# A nanobody against a CbbQ/NirQ/NorQ C-terminal domain

The helical site on this target mixes acidic, amide and aromatic side chains. A binder must cover the nonpolar surfaces without leaving neighbouring polar groups cut off from both water and a partner. The target was a CbbQ/NirQ/NorQ C-terminal domain-containing protein from Thermodesulfobacteriota, and the binder was a 126-residue nanobody (VHH). All structures and affinity changes described here were computed, and none was measured.

Target sequence: MLEPLSPEQLQDYLYFALETAGNRQLMTDELILTLSAHAANNLRVLNQMAAELLATAAQENLPRLDEALFFKLFSPPMTKSQHRRRK

Starting nanobody: QVQLVESGGGPVEAGGSLRLSCAASGRTDSIRRLAWFRQAPGKEREFLSVLYTSINRVSIADSVKGRFTMSRDPAKITVYLQMNGLKPEDTAVYYCAAQTRRRGLYVDDPSIYDDWGQGTQVTVSS

Predicted complex (target, then binder):
């Protein structure tokens, strides 16, 4: 799928996928919003980022994924402070 | 803002089928999610299914998966709940609900839905 999707549509795709897999609370609300905002309006980019987060969760036995993990995996080195959040 | 009218309920024998309808009117362009819930007497409302309107996808609660399906009339803002293999424990008032504002992210939380129908009674006799 190459058509641009709004962040809202990407959010709904994430919710749909998590519910279908039986893991509706695996990702925090903040992570879902952050993923959808950083996916460049592109479902393939969203799916690639989500797959990497899920692979990391499986390797480290994490029961829940949050925004901190997203920025650890995907943050560019030069603008970290603009995306830093406390939990 | 959005008006919802459920129909198609009634008495049915165990093992039978019913098809519920929910007709939406008003500002239907604002609907983000459209869901079915049910409530038996003395119990909390139970999530059954949701249509994500922006992506045209349906999710069904595990408790009814395989027996209930949700669909949409592509020409109208009308959604259906097809209920097969009905059991006495399915007896409840069935509600259609619409989320028009992005508040809360878990679709099975009744509080995120801004508009509700008046409900339609389903009674399953053994």
């Amino acid at each position: 799928m190459l058509e641009p999707l709004s962040p809202e549509q990407l959010q709904d795709y994430l919710y749909f996928a998590l519910e279908t897999a039986g893991n509706r609370q695996l990702m925090t609300d903040e992570l879902i919003l952050t993923l959808s905002a950083h996916a460049a309006n592109n479902l393939r980019v969203l799916n690639q980022m989500a797959a990497e987060l899920l692979a990391t969760a499986a390797q480290e036995n994490l029961p829940r994924l949050d925004e901190a993990l997203f920025f650890k995996l995907f943050s560019p080195p030069m603008t970290k402070s603009q995306h830093r959040r406390r939990k | 803002q959005v008006q919802l009218v459920e129909s198609g309920g009634g008495p049915v024998e165990a093992g039978g089928s019913l098809r519920l309808s929910c007709a939406a009117s008003g500002r239907t362009d604002s609907i983000r999610r459209l869901a079915w819930f049910r409530q038996a007497p003395g119990k909390e409302r139970e999530f059954l299914s949701v249509l994500y309107t922006s992506i045209n996808r349906v999710s069904i609660a595990d408790s009814v998966k395989g027996r209930f399906t949700m669909s949409r009339d592509p020409a109208k803002i009308t959604v259906y709940l097809q209920m097969n293999g009905l059991k006495p424990e399915d007896t409840a008032v069935y509600y259609c609900a619409a989320q028009t504002r992005r508040r809360g992210l878990y679709v099975d939380d009744p509080s995120i839905y801004d508009d509700w129908g008046q409900g339609t009674q389903v009674t399953v006799s053994s």

Residues are numbered sequentially along each chain rather than by an antibody scheme. All replacements were in the binder, and each variant was made from and compared with the working design, the best one up to that point.

## CDR2 and the target helix

I55T and R57P altered two CDR2 residues: Ile55, which lay against target Gln9, Asp12 and Tyr13, and Arg57, which rested on target Phe16. Predicted affinity decreased, and the complex could not be modelled reliably. Threonine offers less nonpolar surface and proline restricts the backbone, so either could have been responsible.

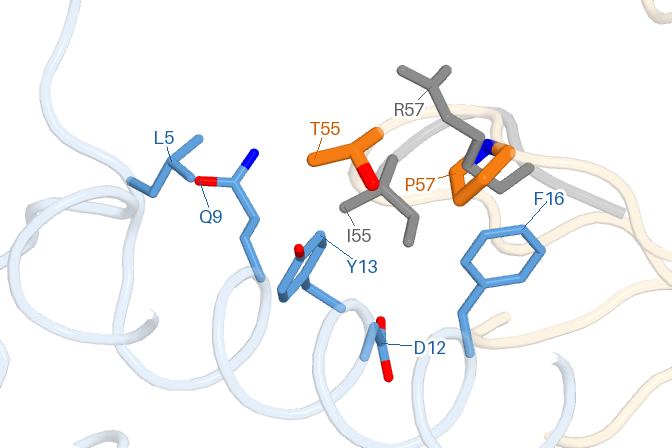
I55T and R57P near target Gln9, Asp12, Tyr13 and Phe16, with old side chains in gray, new ones in orange and target residues in blue. These views use one predicted model apiece and draw its polar contacts as dashes; the discussion ignores those that don't recur across predictions.

The next variant paired I55T with R57L, putting leucine in place of the arginine on target Phe16. Again predicted affinity fell, with no dependable pose. Avoiding proline was not enough, which cast suspicion on the shared threonine.

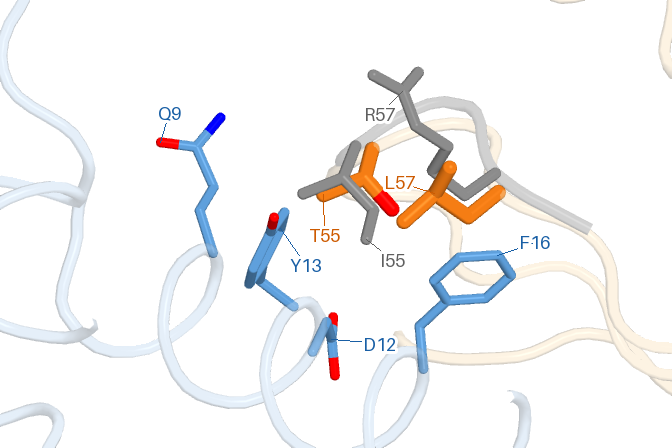
I55T and R57L beside target Gln9, Asp12, Tyr13 and Phe16.

Binder Ser54 in CDR2 hydrogen-bonded to target Asp12 and, through its backbone, to Gln9. Replacing it alone, as S54V, lowered predicted affinity and left the binding mode uncertain. Valine lacks the hydroxyl and branches next to the backbone, where it may have crowded the approach to Gln9.

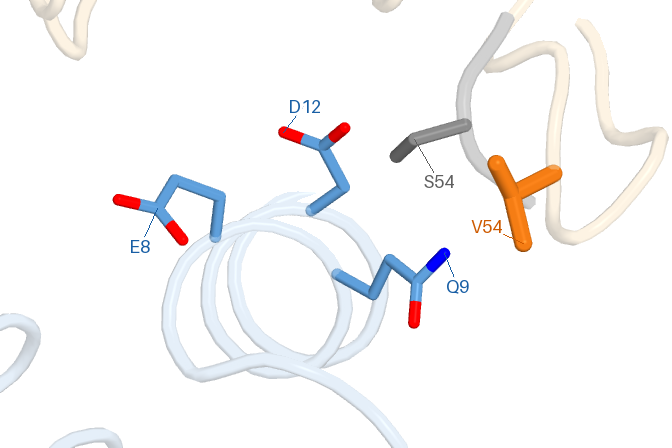
S54V with target Glu8, Gln9 and Asp12.

## CDR2 and the adjoining CDR3 surface

Y52E and Y106R exchanged two tyrosines for charged residues. Tyr52 in CDR2 had covered target Asp12, Tyr15 and Phe16, while Tyr106 in CDR3 had met target Gln25. Predicted affinity decreased, and no trustworthy complex emerged. A glutamate near Asp12 would plausibly be repelled, although the two effects were not separated.

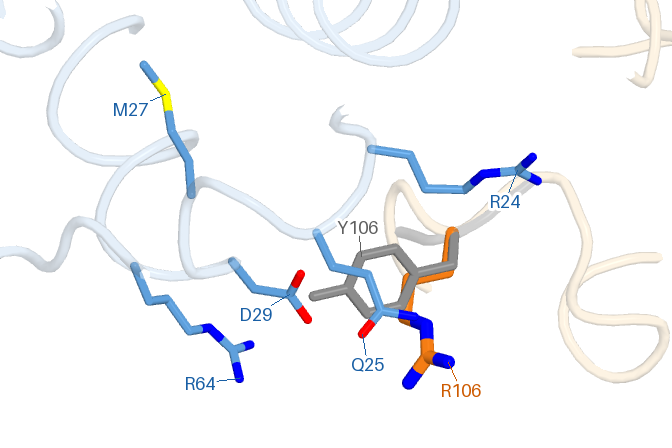
Y106R, overlaid on the earlier design's pose, near target Arg24, Gln25, Met27, Asp29 and Arg64.

I55Q placed an amide at the isoleucine facing target Gln9, Asp12 and Tyr13, and L105F enlarged the CDR3 leucine lying against target Tyr15 and Asp29. The pair reduced predicted affinity and gave no credible placement. Added polarity at 55 or added bulk at 105 could account for this.

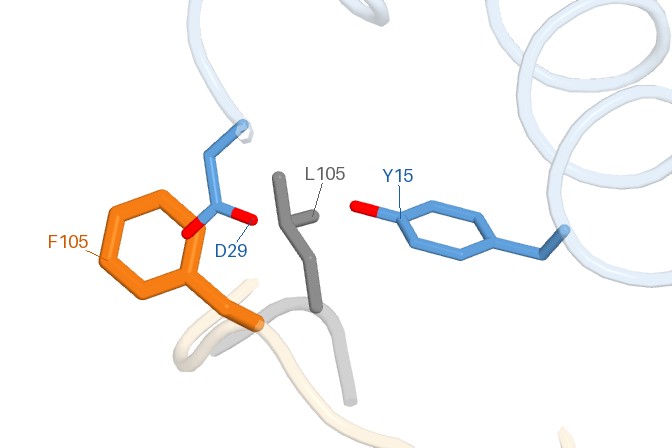
L105F, overlaid on the earlier design's pose, with target Tyr15 and Asp29.

R57Y replaced the arginine on target Phe16, and R102P replaced a CDR3 arginine that only grazed target Glu8 and Gln11. Predicted affinity declined, and the pose was unresolved. Losing positive charge near an acidic surface, or stiffening CDR3, may have contributed.

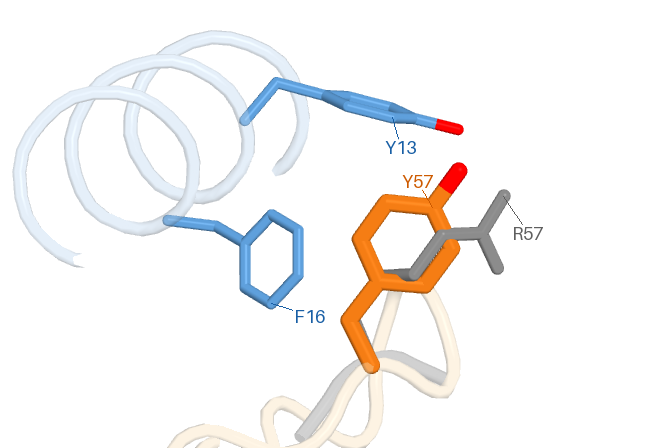
R57Y beside target Tyr13 and Phe16.

I55N changed only the isoleucine against target Gln9, Asp12 and Tyr13. A decrease in predicted affinity followed, without a reliable structure. This isolated position 55 and, together with the threonine and glutamine variants, suggested that it needed a nonpolar side chain.

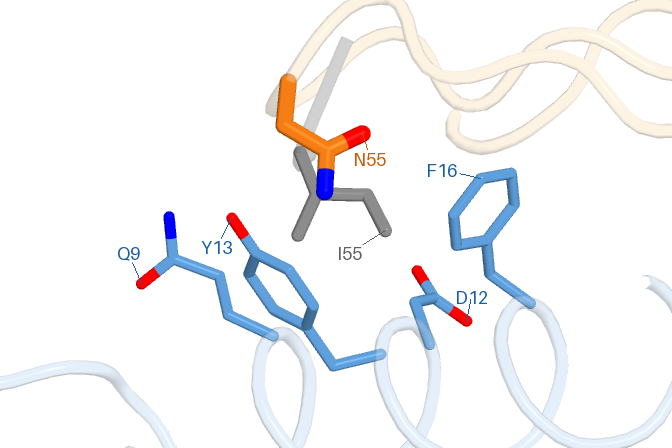
I55N, overlaid on the earlier design's pose, among target Gln9, Asp12, Tyr13 and Phe16.

Y106V shortened the CDR3 residue in contact with target Gln25. Predicted affinity increased, and this variant became the working design. Val106 made only glancing contact with target Tyr15 and Asp29, so its own contacts did not explain the gain. Removing the large ring may have let the loop settle more comfortably.

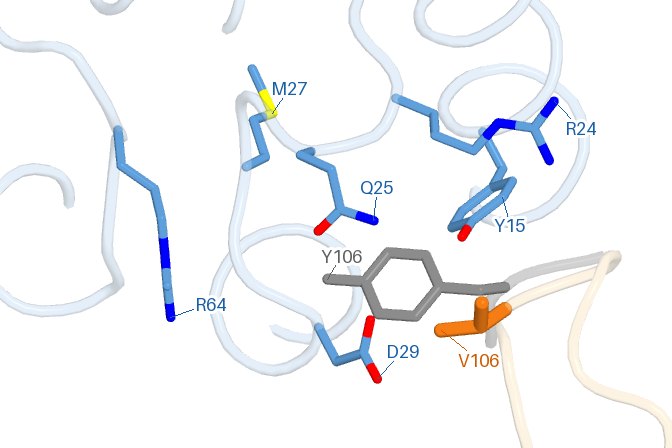
Y106V with target Tyr15, Arg24, Gln25, Met27, Asp29 and Arg64.

I55L and R57L put leucines at the position facing target Gln9, Asp12 and Tyr13 and the one facing Phe16. Predicted affinity was essentially unchanged, and the working design was kept. Both leucines retained their predecessors' contacts, although binder Ser54 lost its backbone hydrogen bond to Gln9. Leucine was thus tolerated at 57 in this background, which pointed further to threonine as the problem in the earlier I55T and R57L pair.

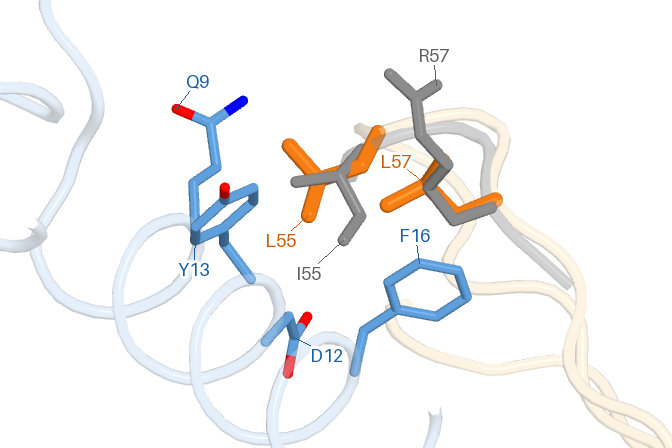
I55L and R57L against target Gln9, Asp12, Tyr13 and Phe16.

## Charged and aromatic contacts across the loops

R32K and D108E each preserved a charge. In the working design, Arg32 of CDR1 hydrogen-bonded to target Gln11 and formed a salt bridge with Asp12, while Asp108 of CDR3 paired with target Arg24. Predicted affinity stayed about level, and neither replacement was retained. Lys32 paired with target Glu8, and binder Arg102 took up a salt bridge with Asp12. Glu108 kept Arg24 and hydrogen-bonded to target Tyr15 but approached the like charge of Glu19, so gains and costs may have cancelled.

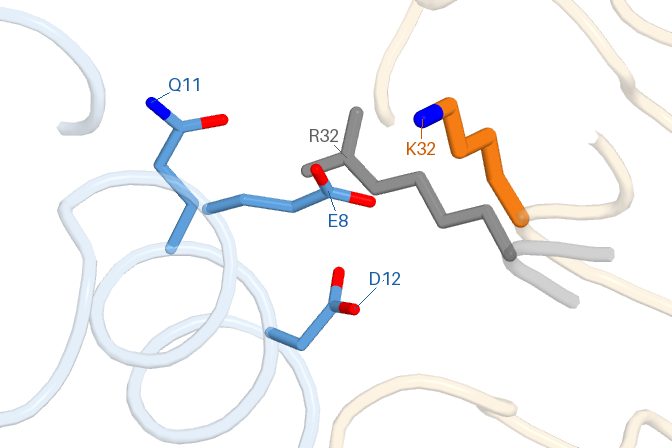
R32K near target Glu8, Gln11 and Asp12.

Y52K replaced the ring over target Asp12, Tyr15 and Phe16, while V107I enlarged a CDR3 valine touching target Tyr15. Predicted affinity dropped sharply, and the nanobody could not be placed with confidence. Lysine complements nearby acids in charge, but probably could not substitute for a flat ring. A contribution from Ile107 was not excluded.

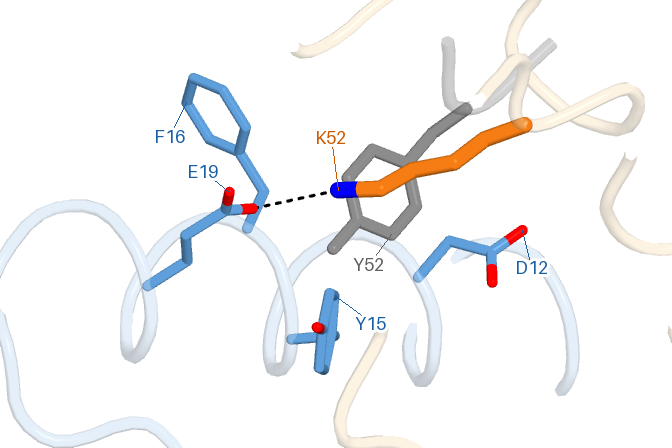
Y52K with target Asp12, Tyr15, Phe16 and Glu19.

V58F in CDR2 and V106Q in CDR3 changed two valines with marginal contacts, the former to target Phe16 and the latter to Tyr15 and Asp29. There was little change in predicted affinity, so the working design stood. Phe58 still only brushed Phe16, whereas Gln106 hydrogen-bonded to Tyr15 and Asp29. Binder Tyr52 and Arg102 gained hydrogen bonds to target Glu19 and Gln11, respectively, but binder Arg32 lost its salt bridge to Asp12. The new bonds may have done little more than replace bonds to water.

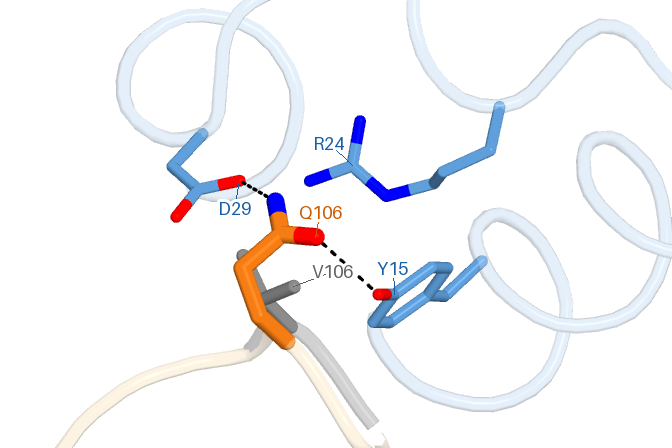
V106Q beside target Tyr15, Arg24 and Asp29.

Y52T alone exchanged the tyrosine on target Asp12, Tyr15 and Phe16 for a small hydroxyl-bearing residue. The decrease in predicted affinity was large, and no convincing pose remained. Position 52 therefore mattered in its own right, most likely because of the ring's broad contact surface.

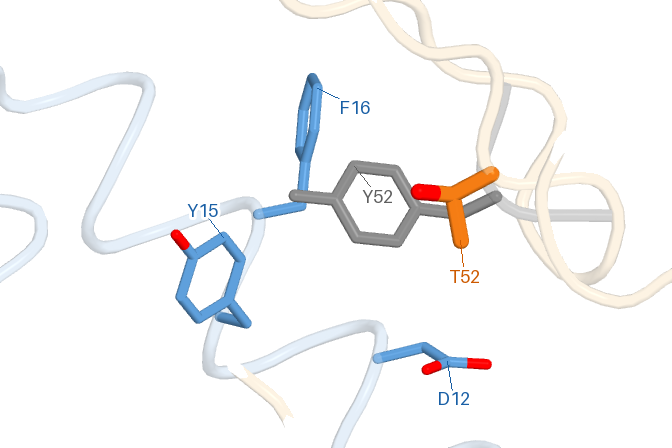
Y52T facing target Asp12, Tyr15 and Phe16.

R33Y removed a CDR1 salt bridge to target Asp12, and R57K changed the basic residue on target Phe16. Predicted affinity rose, and both were carried forward. Tyr33 lay against Asp12 and hydrogen-bonded to it, while Lys57 stayed on Phe16. Binder Leu105 lost contact with target Asp29 and Ile32, as did binder Val107 with Tyr15. The contacts gave no clear reason for the gain, and neither replacement could be credited alone.

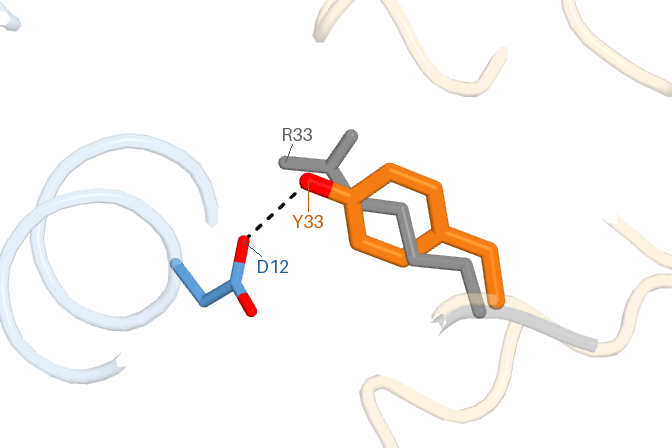
R33Y next to target Asp12.

Y52L and R102K were combined next. Binder Tyr52 then rested on target Asp12 and Phe16, and binder Arg102 formed a salt bridge with target Glu8. Predicted affinity fell steeply, with the binding mode undefined. Since lysine preserved the charge at 102, the likelier cause was that leucine, though nonpolar, lacked the shape of the ring.

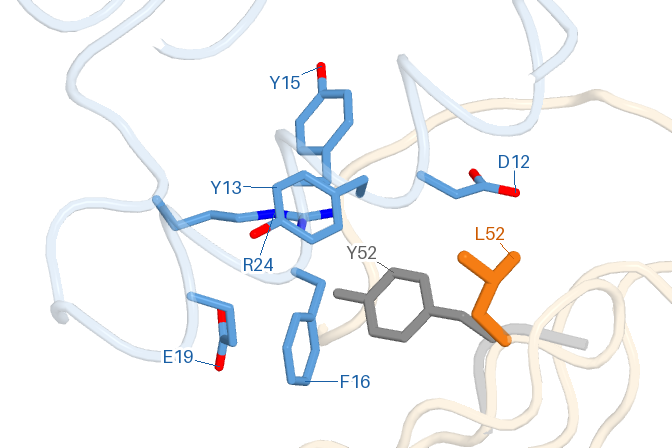
Y52L, overlaid on the earlier design's pose, near target Asp12, Tyr13, Tyr15, Phe16, Glu19 and Arg24.

## Around target Glu8, Asp12 and Tyr15

S54L replaced the serine bonded to target Gln9 and Asp12, and V107M replaced a valine that by then only skimmed target Arg24. The pair increased predicted affinity and entered the working design. Leu54 gave up the Asp12 hydrogen bond but kept the backbone bond to Gln9 and lay against target Glu8, whose backbone gained a hydrogen bond from binder Arg32. Met107 had no persistent target contact. The serine hydroxyl was evidently dispensable here, and leucine, branching farther out than valine, may have fitted where valine had not. Its separate contribution was unknown.

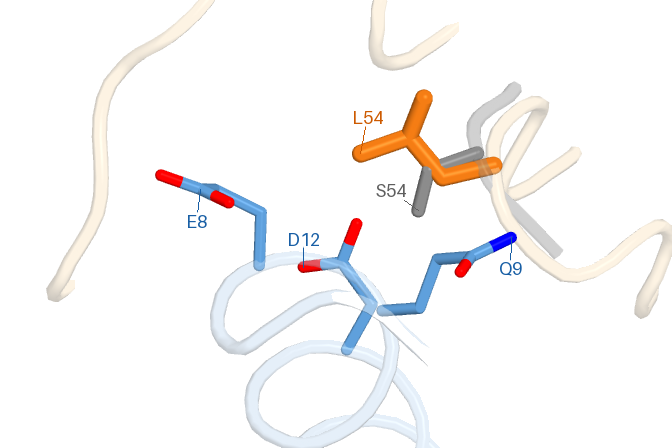
S54L with target Glu8, Gln9 and Asp12.

Y52H put a smaller ring over target Asp12, Tyr15 and Phe16, and S59N changed a CDR2 serine at the fringe of target Phe16 and Glu19. A large loss of predicted affinity resulted, without a dependable model of the complex. Histidine may have been too small and polar for this patch, although Asn59 was not tested separately.

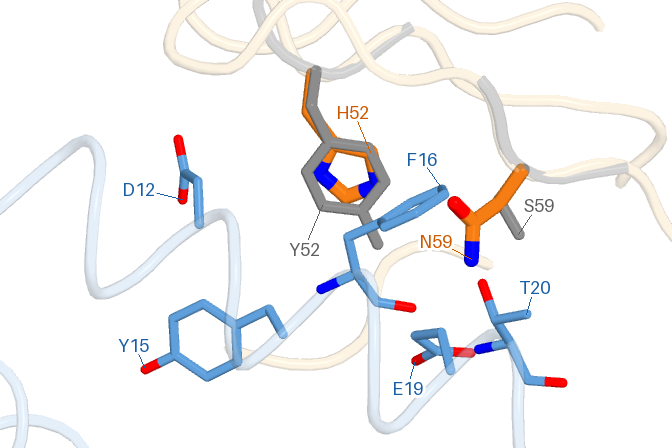
Y52H and S59N, overlaid on the earlier design's pose, with target Asp12, Tyr15, Phe16, Glu19 and Thr20.

Y52I removed the same tyrosine ring, while G104M added a side chain to a CDR3 glycine whose backbone hydrogen-bonded to target Tyr15. Predicted affinity decreased greatly, and the pose was again uncertain. Isoleucine probably shared the shortcoming of leucine at 52, and methionine may also have disturbed a backbone shape that glycine allowed.

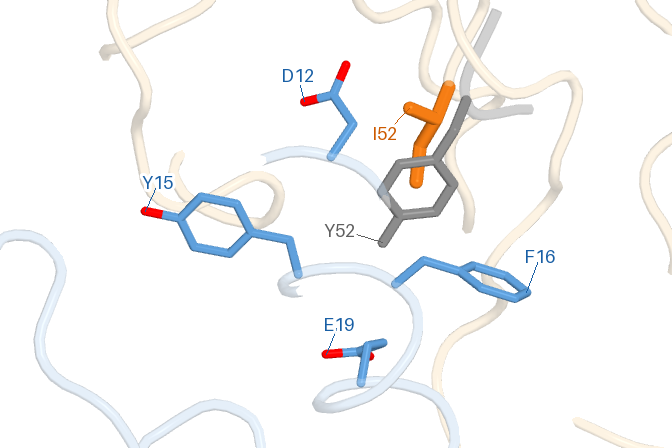
Y52I near target Asp12, Tyr15, Phe16 and Glu19.

Y33R restored arginine in place of the tyrosine bonded to target Asp12, and Y52F removed the hydroxyl from the ring covering Asp12, Tyr15 and Phe16. Predicted affinity increased, and both were adopted. Arg33 re-formed its salt bridge, and Phe52 retained the tyrosine's packing partners. Binder Arg103 gained a salt bridge with target Glu8, Leu54 reached target Gln9, and Leu105 regained target Ile32. Meanwhile, binder Ile55 left Gln9 and Arg32 lost its bond to the Glu8 backbone. The gain could not be assigned to either replacement, but the six-membered ring appeared to suffice without its hydroxyl.

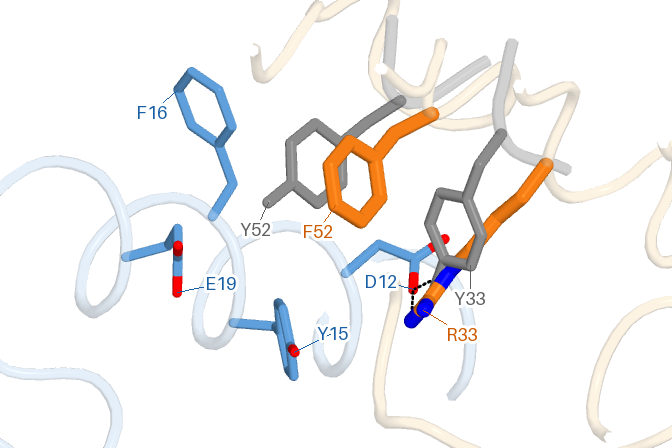
Y52F and Y33R, with target Asp12, Tyr15, Phe16 and Glu19.

## The assembled interface

That variant was the best overall, with a confidently modelled interface and a predicted affinity far above that of the starting nanobody. It carried Y52F, S54L, R57K, Y106V and V107M.

Final nanobody: QVQLVESGGGPVEAGGSLRLSCAASGRTDSIRRLAWFRQAPGKEREFLSVLFTLINKVSIADSVKGRFTMSRDPAKITVYLQMNGLKPEDTAVYYCAAQTRRRGLVMDDPSIYDDWGQGTQVTVSS

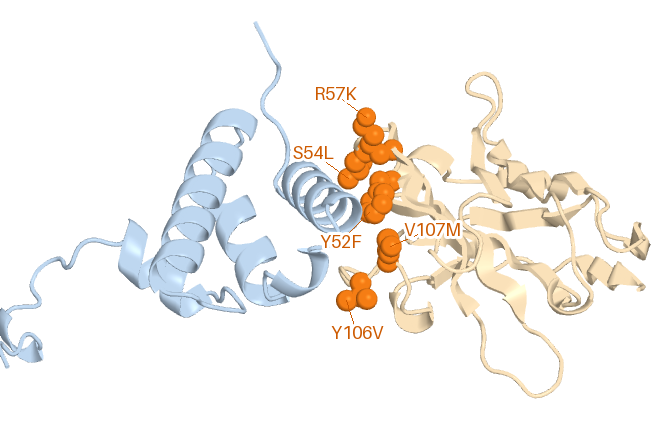
The whole final complex, with the target in pale blue, the binder in pale orange and side chains that differ from the start as orange spheres.

The predictions favored a nonpolar CDR2 centre. Binder position 52 called for phenylalanine or tyrosine over target Asp12, Tyr15 and Phe16, and position 55 for isoleucine or leucine against Asp12 and Tyr13. Leucine suited 54, keeping the backbone bond to target Gln9, while lysine, arginine or leucine could cover Phe16 from 57.

Around this centre, the preferred model paired binder Arg32 and Arg33 with target Asp12, and binder Arg103 with target Glu8, although tyrosine was also accommodated at 33. In CDR3, Leu105 lay against target Gln11, Tyr15, Asp29, Ile32 and Leu33, and Met107 now reached target Tyr15 and Glu19. Valine was favored over tyrosine at 106, where glutamine also appeared acceptable.

The predictions argued against charged, small or aliphatic residues and histidine at 52, polar residues at 55, and valine at 54. Evidence against proline at 57 or 102, phenylalanine at 105 and methionine at 104 was weaker, because each was tried only alongside another suspect replacement.